A tyrosine sits in a loop of the target, a cupin 2 conserved barrel domain protein from Fusobacteriales, offering an aromatic ring to pack against and a hydroxyl for hydrogen bonding. The site around it mixes greasy strand residues with glycines and charged side chains.

The target sequence: MVIKSEKAEKMVSEKPRGGKGIIINNRYLDSHELDNNLQGFYVNELEPSGEIGYHMHEGEEEIYYVLEGNGIILDNGKEVPIEKGDVIYTKSGESHGMINTGKEPLKFIGFIVKK

The starting design, a helical minibinder of 75 residues: GEKDAKAIFKQMLKDYERFQRADKKGDLALASVLYDDILRAAEVVLASSAITKARKRQTRGIANYVKQIMWERSQ

Backbone model:
């Protein structure tokens, strides 16, 4: 099965997880359509100077893969710069926050695996 | 001091994780105690020159979010 990008559900949110600015979540798959532990597959866009607020994942793991842009991850309290090609892996019981430090949208793949 | 503010920041993050668990479980008494602790820690963190801009930005987000959650729970 091929899911064309124009078929993705565009979801627009403000101040994600108590953050700042606008995030666009382009949802390709959700847990309702899946017969496995994958909870969803997203291509996300965090606007310049935007933030995803620091938050904990529990009962699930999350993976980001950076497609474009520059930012900072607060990875379990550790400040780590990120750029195109980097992977962010957050285990159950772990926390992260994200800041777009660039002038372009920070674009990244996100998906969640339920434990 | 500088060491104190960094330690307070780390403890604030742990308290916020506990706050999220307490709220998810509906334990409003624990959530309220953690809320107060988080806001006191955030005040110290935001006033310190030892804390990076990125950590302060995330701290403001945490403080605003716990205020919003506790407001919503009081309605």
């Amino acid at each position: 099965m091929v899911i064309k990008s124009e078929k993705a559900e565009k979801m627009v949110s403000e101040k994600p997880r108590g953050g700042k600015g606008i995030i666009i979540n382009n949802r390709y798959l959700d847990s309702h359509e899946l017969d496995n532990n994958l909870q969803g597959f997203y291509v996300n866009e965090l606007e310049p100077s935007g933030e995803i607020g620091y938050h904990m994942h529990e009962g699930e793991e999350e993976i980001y893969y950076v497609l474009e842009g520059n930012g900072i991850i607060l990875d379990n309290g550790k400040e780590v710069p990120i750029e195109k090609g980097d992977v962010i892996y957050t285990k159950s019981g772990e926390s992260h926050g994200m800041i777009n430090t660039g002038k372009e949208p920070l674009k990244f793949i996100g998906f969640i695996v339920k434990k | 001091g500088e060491k104190d503010a960094k330690a307070i920041f780390k403890q604030m993050l742990k308290d916020y994780e506990r706050f999220q668990r307490a709220d998810k479980k509906g334990d409003l008494a624990l959530a309220s105690v953690l809320y107060d602790d988080i806001l006191r820690a955030a005040e110290v963190v935001l006033a310190s020159s030892a804390i990076t801009k990125a950590r302060k930005r995330q701290t403001r987000g945490i403080a605003n979010y716990v205020k919003q959650i506790m407001w919503e729970r009081s309605q």

At the outset, the binder's first helix lay against target Y54, M56 and L74, while its third reached from target I72 and I99 across to R17 and G18. A script chose replacements and applied them to the best design so far, the incumbent. Every structure and binding effect described here was computed, and none was measured.

Here's what R57→H did to the starting binder: it sharply lowered predicted affinity. In helix 3, the arginine had formed a salt bridge with target E51, hydrogen-bonded to the backbone of S49 and rested against I99, despite the nearby positive charge of K20. Histidine is shorter and mostly neutral, and may have fitted poorly, but there was no reliable bound structure to inspect.

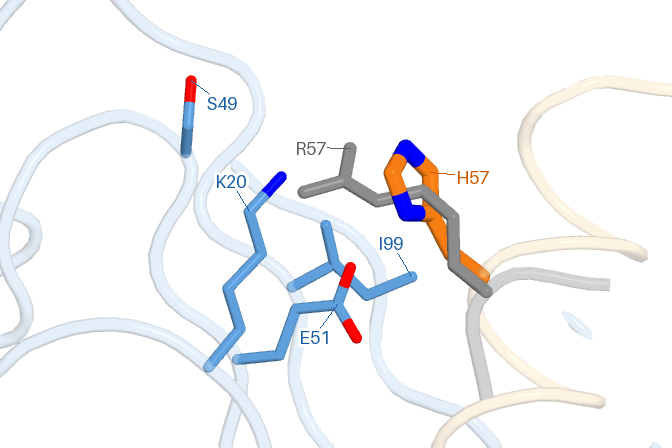
Binder R57→H beside target K20, S49, E51 and I99, with the old side chain gray, the new one orange and target residues blue. Each close-up shows one of several predicted models, with close polar atoms joined by dashes; the description keeps to bonds found in a majority of the models.

With Y16→N, the predicted interface was far worse than the incumbent's. This helix 1 tyrosine had leaned on target Y54, and with a small polar amide in its place the binder could not be positioned confidently. Whether the lost ring or asparagine's poor fit to helices was responsible remained unclear.

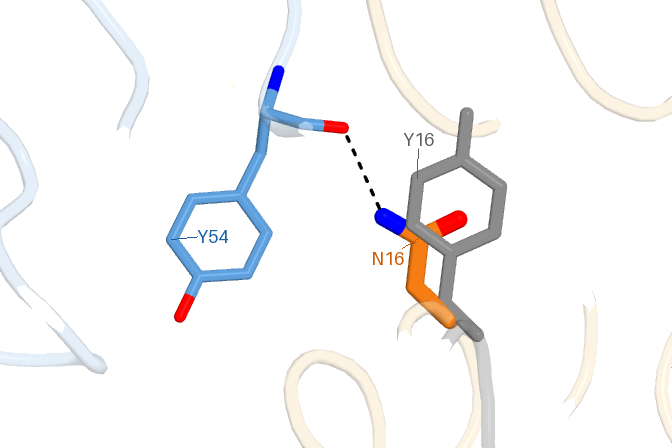
Binder Y16→N next to target Y54.

The binder with L13→Y/K24→Y was a much weaker predicted hit than the incumbent. Both positions lie in helix 1, where L13 had nestled against target Y54 and K24 had grazed target E58. Crowding by a bulky ring is plausible, but no dependable complex emerged, and neither replacement could be singled out.

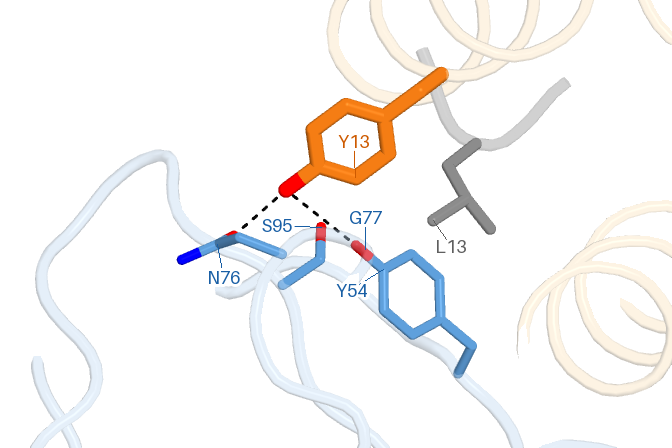
Binder L13→Y among target Y54, N76, G77 and S95.

Bearing Q58→F, the binder was predicted to bind far more strongly, and it became the incumbent. The helix 3 glutamine had hydrogen-bonded to the backbone of target I52 and Y54. Phenylalanine gave up those bonds, kept the contacts with target L74, G97 and I99, and added E51 and M98. Binder L13 also reached target L74, and binder E17 gained a hydrogen bond to target Y54. This largely nonpolar patch apparently suited a flat hydrophobic ring better than an amide.

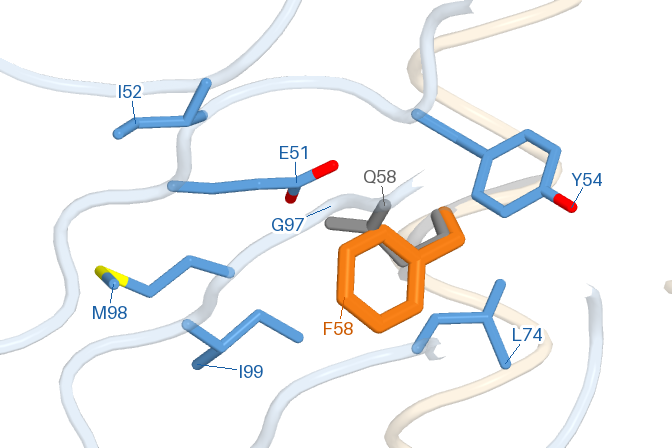
Binder Q58→F with target I52, Y54, L74, G97, M98 and I99.

Next came F58→W/I62→E, which cut predicted affinity steeply. F58 had covered the patch around target L74, and its helix 3 neighbor I62 had pressed against target Y54. Tryptophan may have been too large, or glutamate too costly to bury, but the modelled placement was too uncertain to tell.

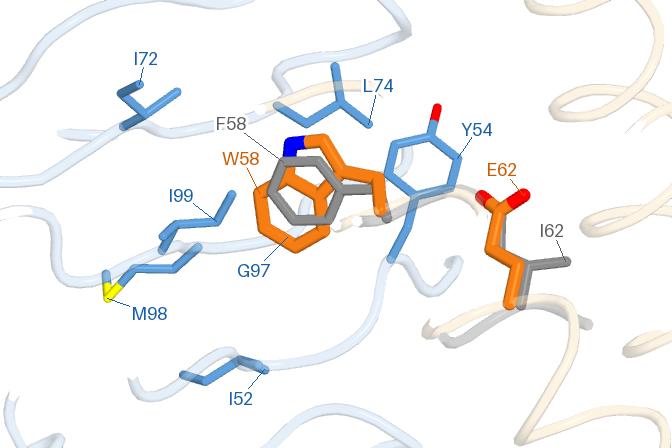
Binder F58→W/I62→E near target Y54, I72, L74 and I99.

For Q20→E, the computed interface was about equal to the incumbent's, and the replacement was not kept. Glutamine and glutamate have nearly the same shape, and from helix 1 both lay against target M56 and hydrogen-bonded to its backbone. The added charge found no partner.

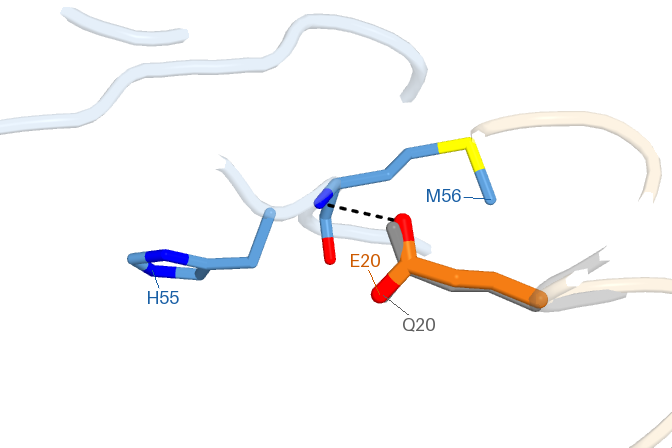
Binder Q20→E beside target H55 and M56.

The Y16→T/F58→V design came out as a weaker predicted hit. Threonine only brushed target Y54, while valine touched target Y54 and L74 but lost the ring's contacts with E51, G97, M98 and I99. Binder F9 also let go of target L74. Poorer coverage of the strands is a reasonable explanation, although both new residues are also β-branched, a shape helices tend to dislike.

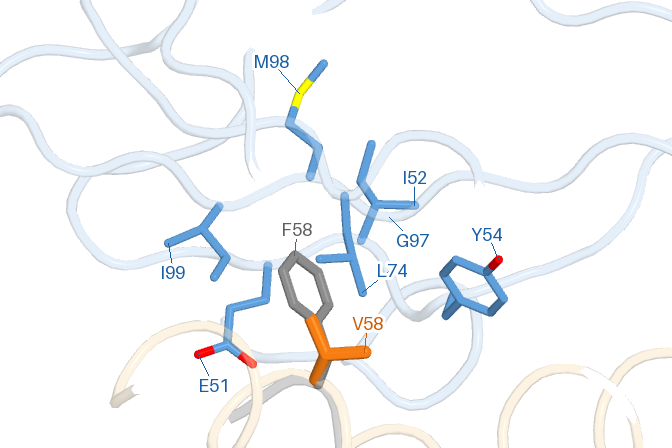
Binder F58→V with target Y54, L74, G97, M98 and I99.

Carrying K10→Q/Q20→E, the binder was expected to bind more strongly, and both replacements were kept. In helix 1, K10 had made no lasting contact, whereas glutamine hydrogen-bonded to the backbone of target G77. Binder E20 held on to target M56 and also met H55. Since Q20→E alone had changed little, the gain probably came from Q10, by itself or in combination.

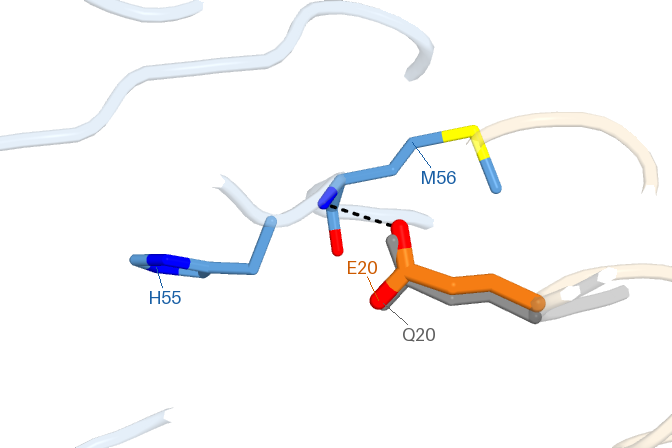
Binder Q20→E, one of the paired replacements, near target H55 and M56.

Here's what G61→A did to this new incumbent: it left predicted affinity about the same. The helix 3 glycine had skimmed target G18 and E51, and alanine added only a light touch on G19. Alanine generally steadies a helix, but its methyl group found little to grip, and the glycine stayed.

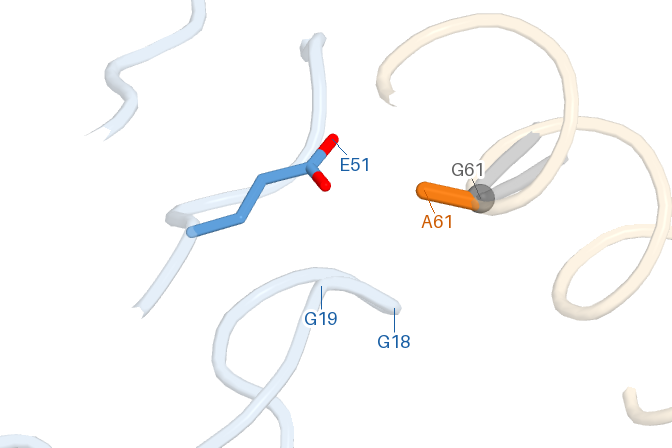
Binder G61→A facing target G18, G19 and E51.

The modelled interface for E20→Q/Y35→K was roughly level with that of the incumbent, which stayed in place. Glutamine still lay against target M56 but lost the backbone hydrogen bond and the H55 contact. Binder position 35, in helix 2, had no persistent contact either way. The lost interactions seemed to count for little in this setting.

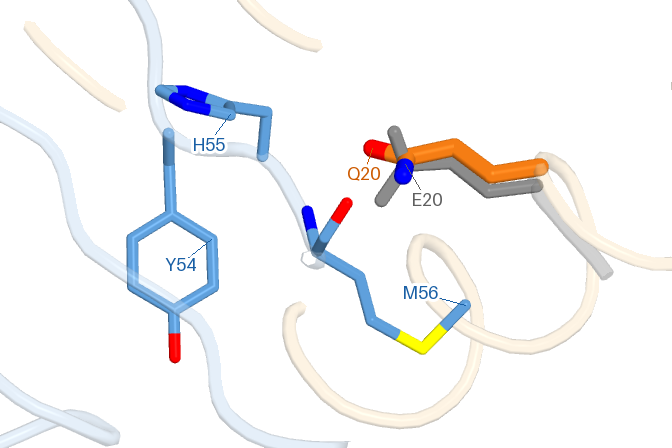
Binder E20→Q alongside target Y54, H55 and M56.

With L13→A/A54→I, the binder was a far weaker hit in the prediction. Shrinking binder L13 preserved contact with target Y54 but lost L74. In helix 3, isoleucine added target E79 and I99 to alanine's contact with I72. Meanwhile, the hydrogen bonds from binder Q10 and E17 to target G77 and Y54 disappeared. A gap at position 13 or a wedge at 54 could each have unsettled helix 1.

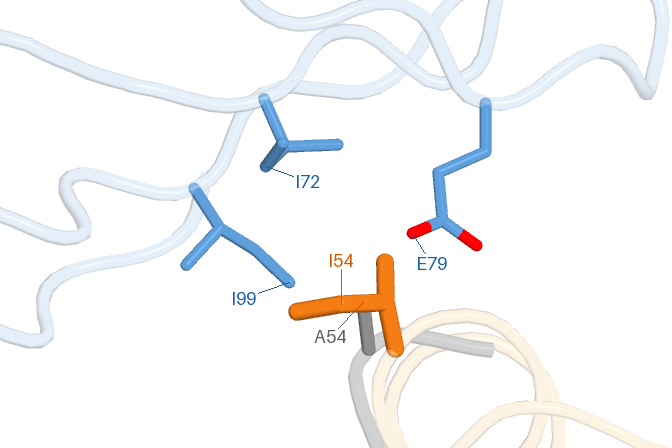
Binder A54→I with target I72, E79 and I99.

Bearing Y16→S/G61→A, the binder was modelled as binding more strongly, and it took over as incumbent. Serine scarcely reached target Y54, while alanine lightly met target R17, G18, G19, E51 and G53. The firmer gains lay elsewhere: binder E20 formed a salt bridge with target R17, and binder N64 hydrogen-bonded to the backbone of target G18, taking over its packing contact from binder Y65. G61→A alone had been neutral, so the serine, perhaps together with the alanine, may have let the binder settle closer to this loop.

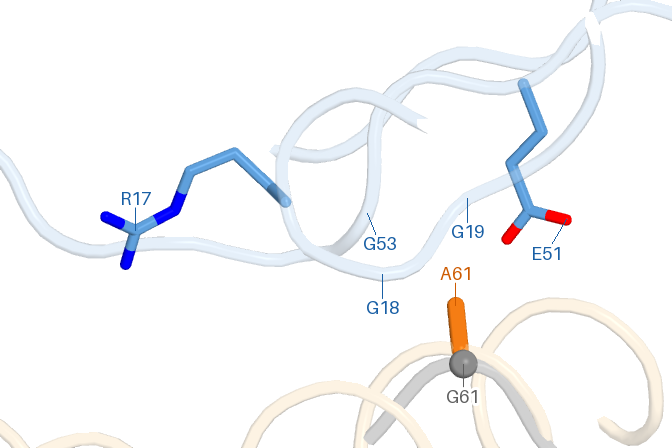
Binder G61→A beside target R17, G18, G19, E51 and G53.

The effect of Q10→I/A61→T was to lower predicted affinity. Isoleucine touched target G77, but its side chain could not supply glutamine's hydrogen bond. Threonine gained a hydrogen bond to target E51, yet binder E20 lost its bridge to target R17, and binder N64 its bond to target G18. Extra bulk at position 61 may have held the loop away, though either replacement could explain the decline.

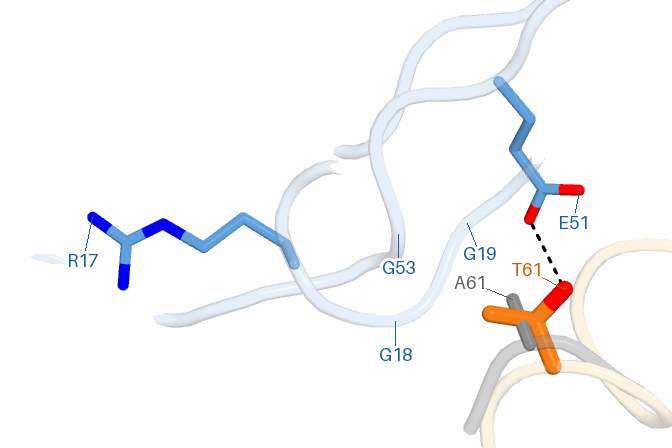
Binder A61→T near target R17, G18, G19, E51 and G53.

For R21→H/K24→R, the predicted interface about matched the incumbent's, and neither helix 1 replacement was kept. Histidine traded R21's salt bridge with target E58 for a hydrogen bond and lost contact with M56. Binder R24 picked up the bridge and bonded to the backbone of target M56, but sat near the like charge of target R17. Gains and losses plausibly cancelled.

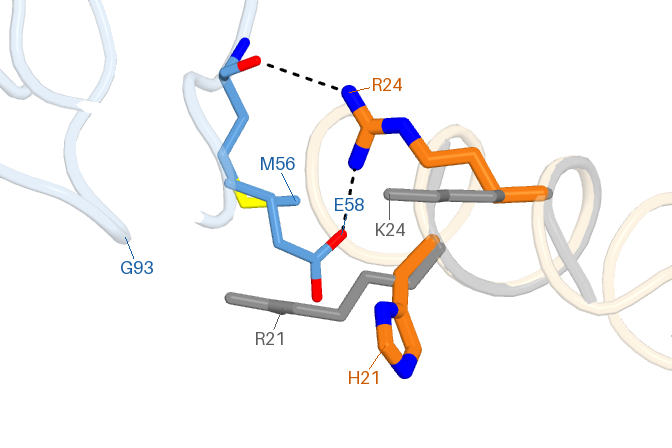
Binder R21→H/K24→R with target M56, E58 and G93.

The E20→M/A42→K design was a weaker computed hit than the incumbent. Methionine retained contact with target H55 but lost the salt bridge to R17 and both the packing and the backbone bond at M56. Binder position 42, in helix 2, had no steady contact before or after. That points toward position 20, although an indirect effect of the lysine cannot be excluded.

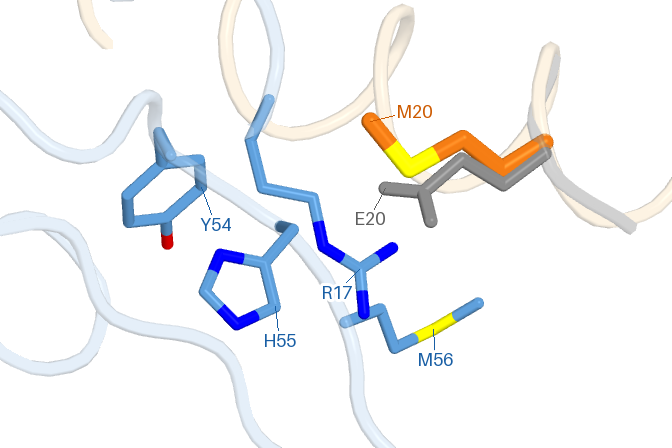
Binder E20→M among target R17, Y54, H55 and M56.

Carrying R57→A/Y65→D, the binder was predicted to bind with about unchanged strength, so the incumbent stood. Alanine gave up arginine's bonds to target E51 and S49 but also removed a positive charge near K20. Further along helix 3, aspartate kept tyrosine's contact with target R17 and added a salt bridge. One charge pair may have compensated for the other.

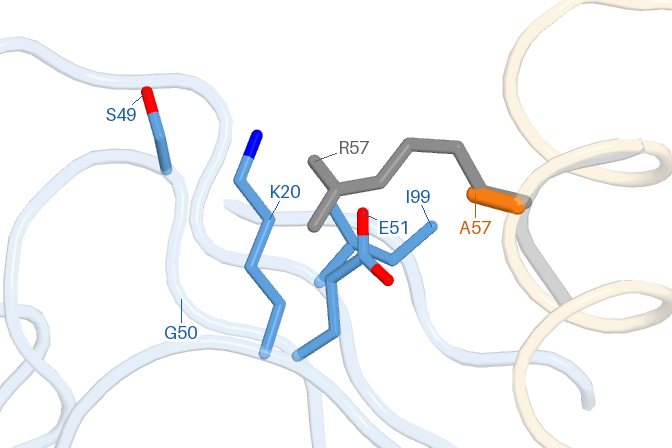
Binder R57→A beside target K20, S49, G50, E51 and I99.

The best design overall carried K10→Q/Y16→S/Q20→E/Q58→F/G61→A. It was predicted to bind far better than the starting design, with a confidently modelled interface.

Its sequence: GEKDAKAIFQQMLKDSERFERADKKGDLALASVLYDDILRAAEVVLASSAITKARKRFTRAIANYVKQIMWERSQ

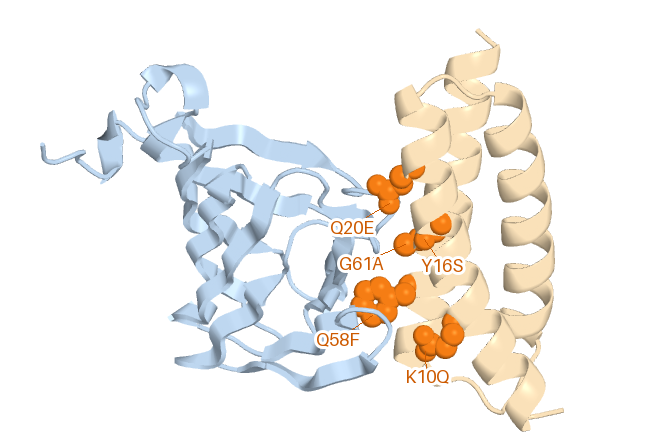
The final complex, with the target pale blue, the binder pale orange and side chains that differ from the start as orange spheres.

Above all, the predictions favored phenylalanine at binder position 58, lying across target L74, G97, M98 and I99. Around it, the best design kept hydrophobic F9, L13 and I62 against target L74 and Y54, and a small alanine at position 54 against target I72.

Around that core, they favored polar side chains with specific partners: glutamine at binder position 10 for the backbone of target G77, and glutamate at 20 for target R17 and M56. Binder E17 and N64 added hydrogen bonds, while binder R21, R55 and R57 paired with target E58, E79 and E51, respectively. Some of these charge pairs appeared exchangeable. Small residues at binder positions 16 and 61, serine and alanine together, accompanied a closer fit to the target's glycine-rich loop.

The clearest things to avoid in the binder were histidine at 57 and asparagine at 16, each tested alone on the starting design. With less certainty, because they came in pairs, the predictions also disfavored tryptophan or valine at 58, tyrosine or alanine at 13, a negative charge at 62, β-branched residues at 54 or 61, and nonpolar side chains at 10 or 20.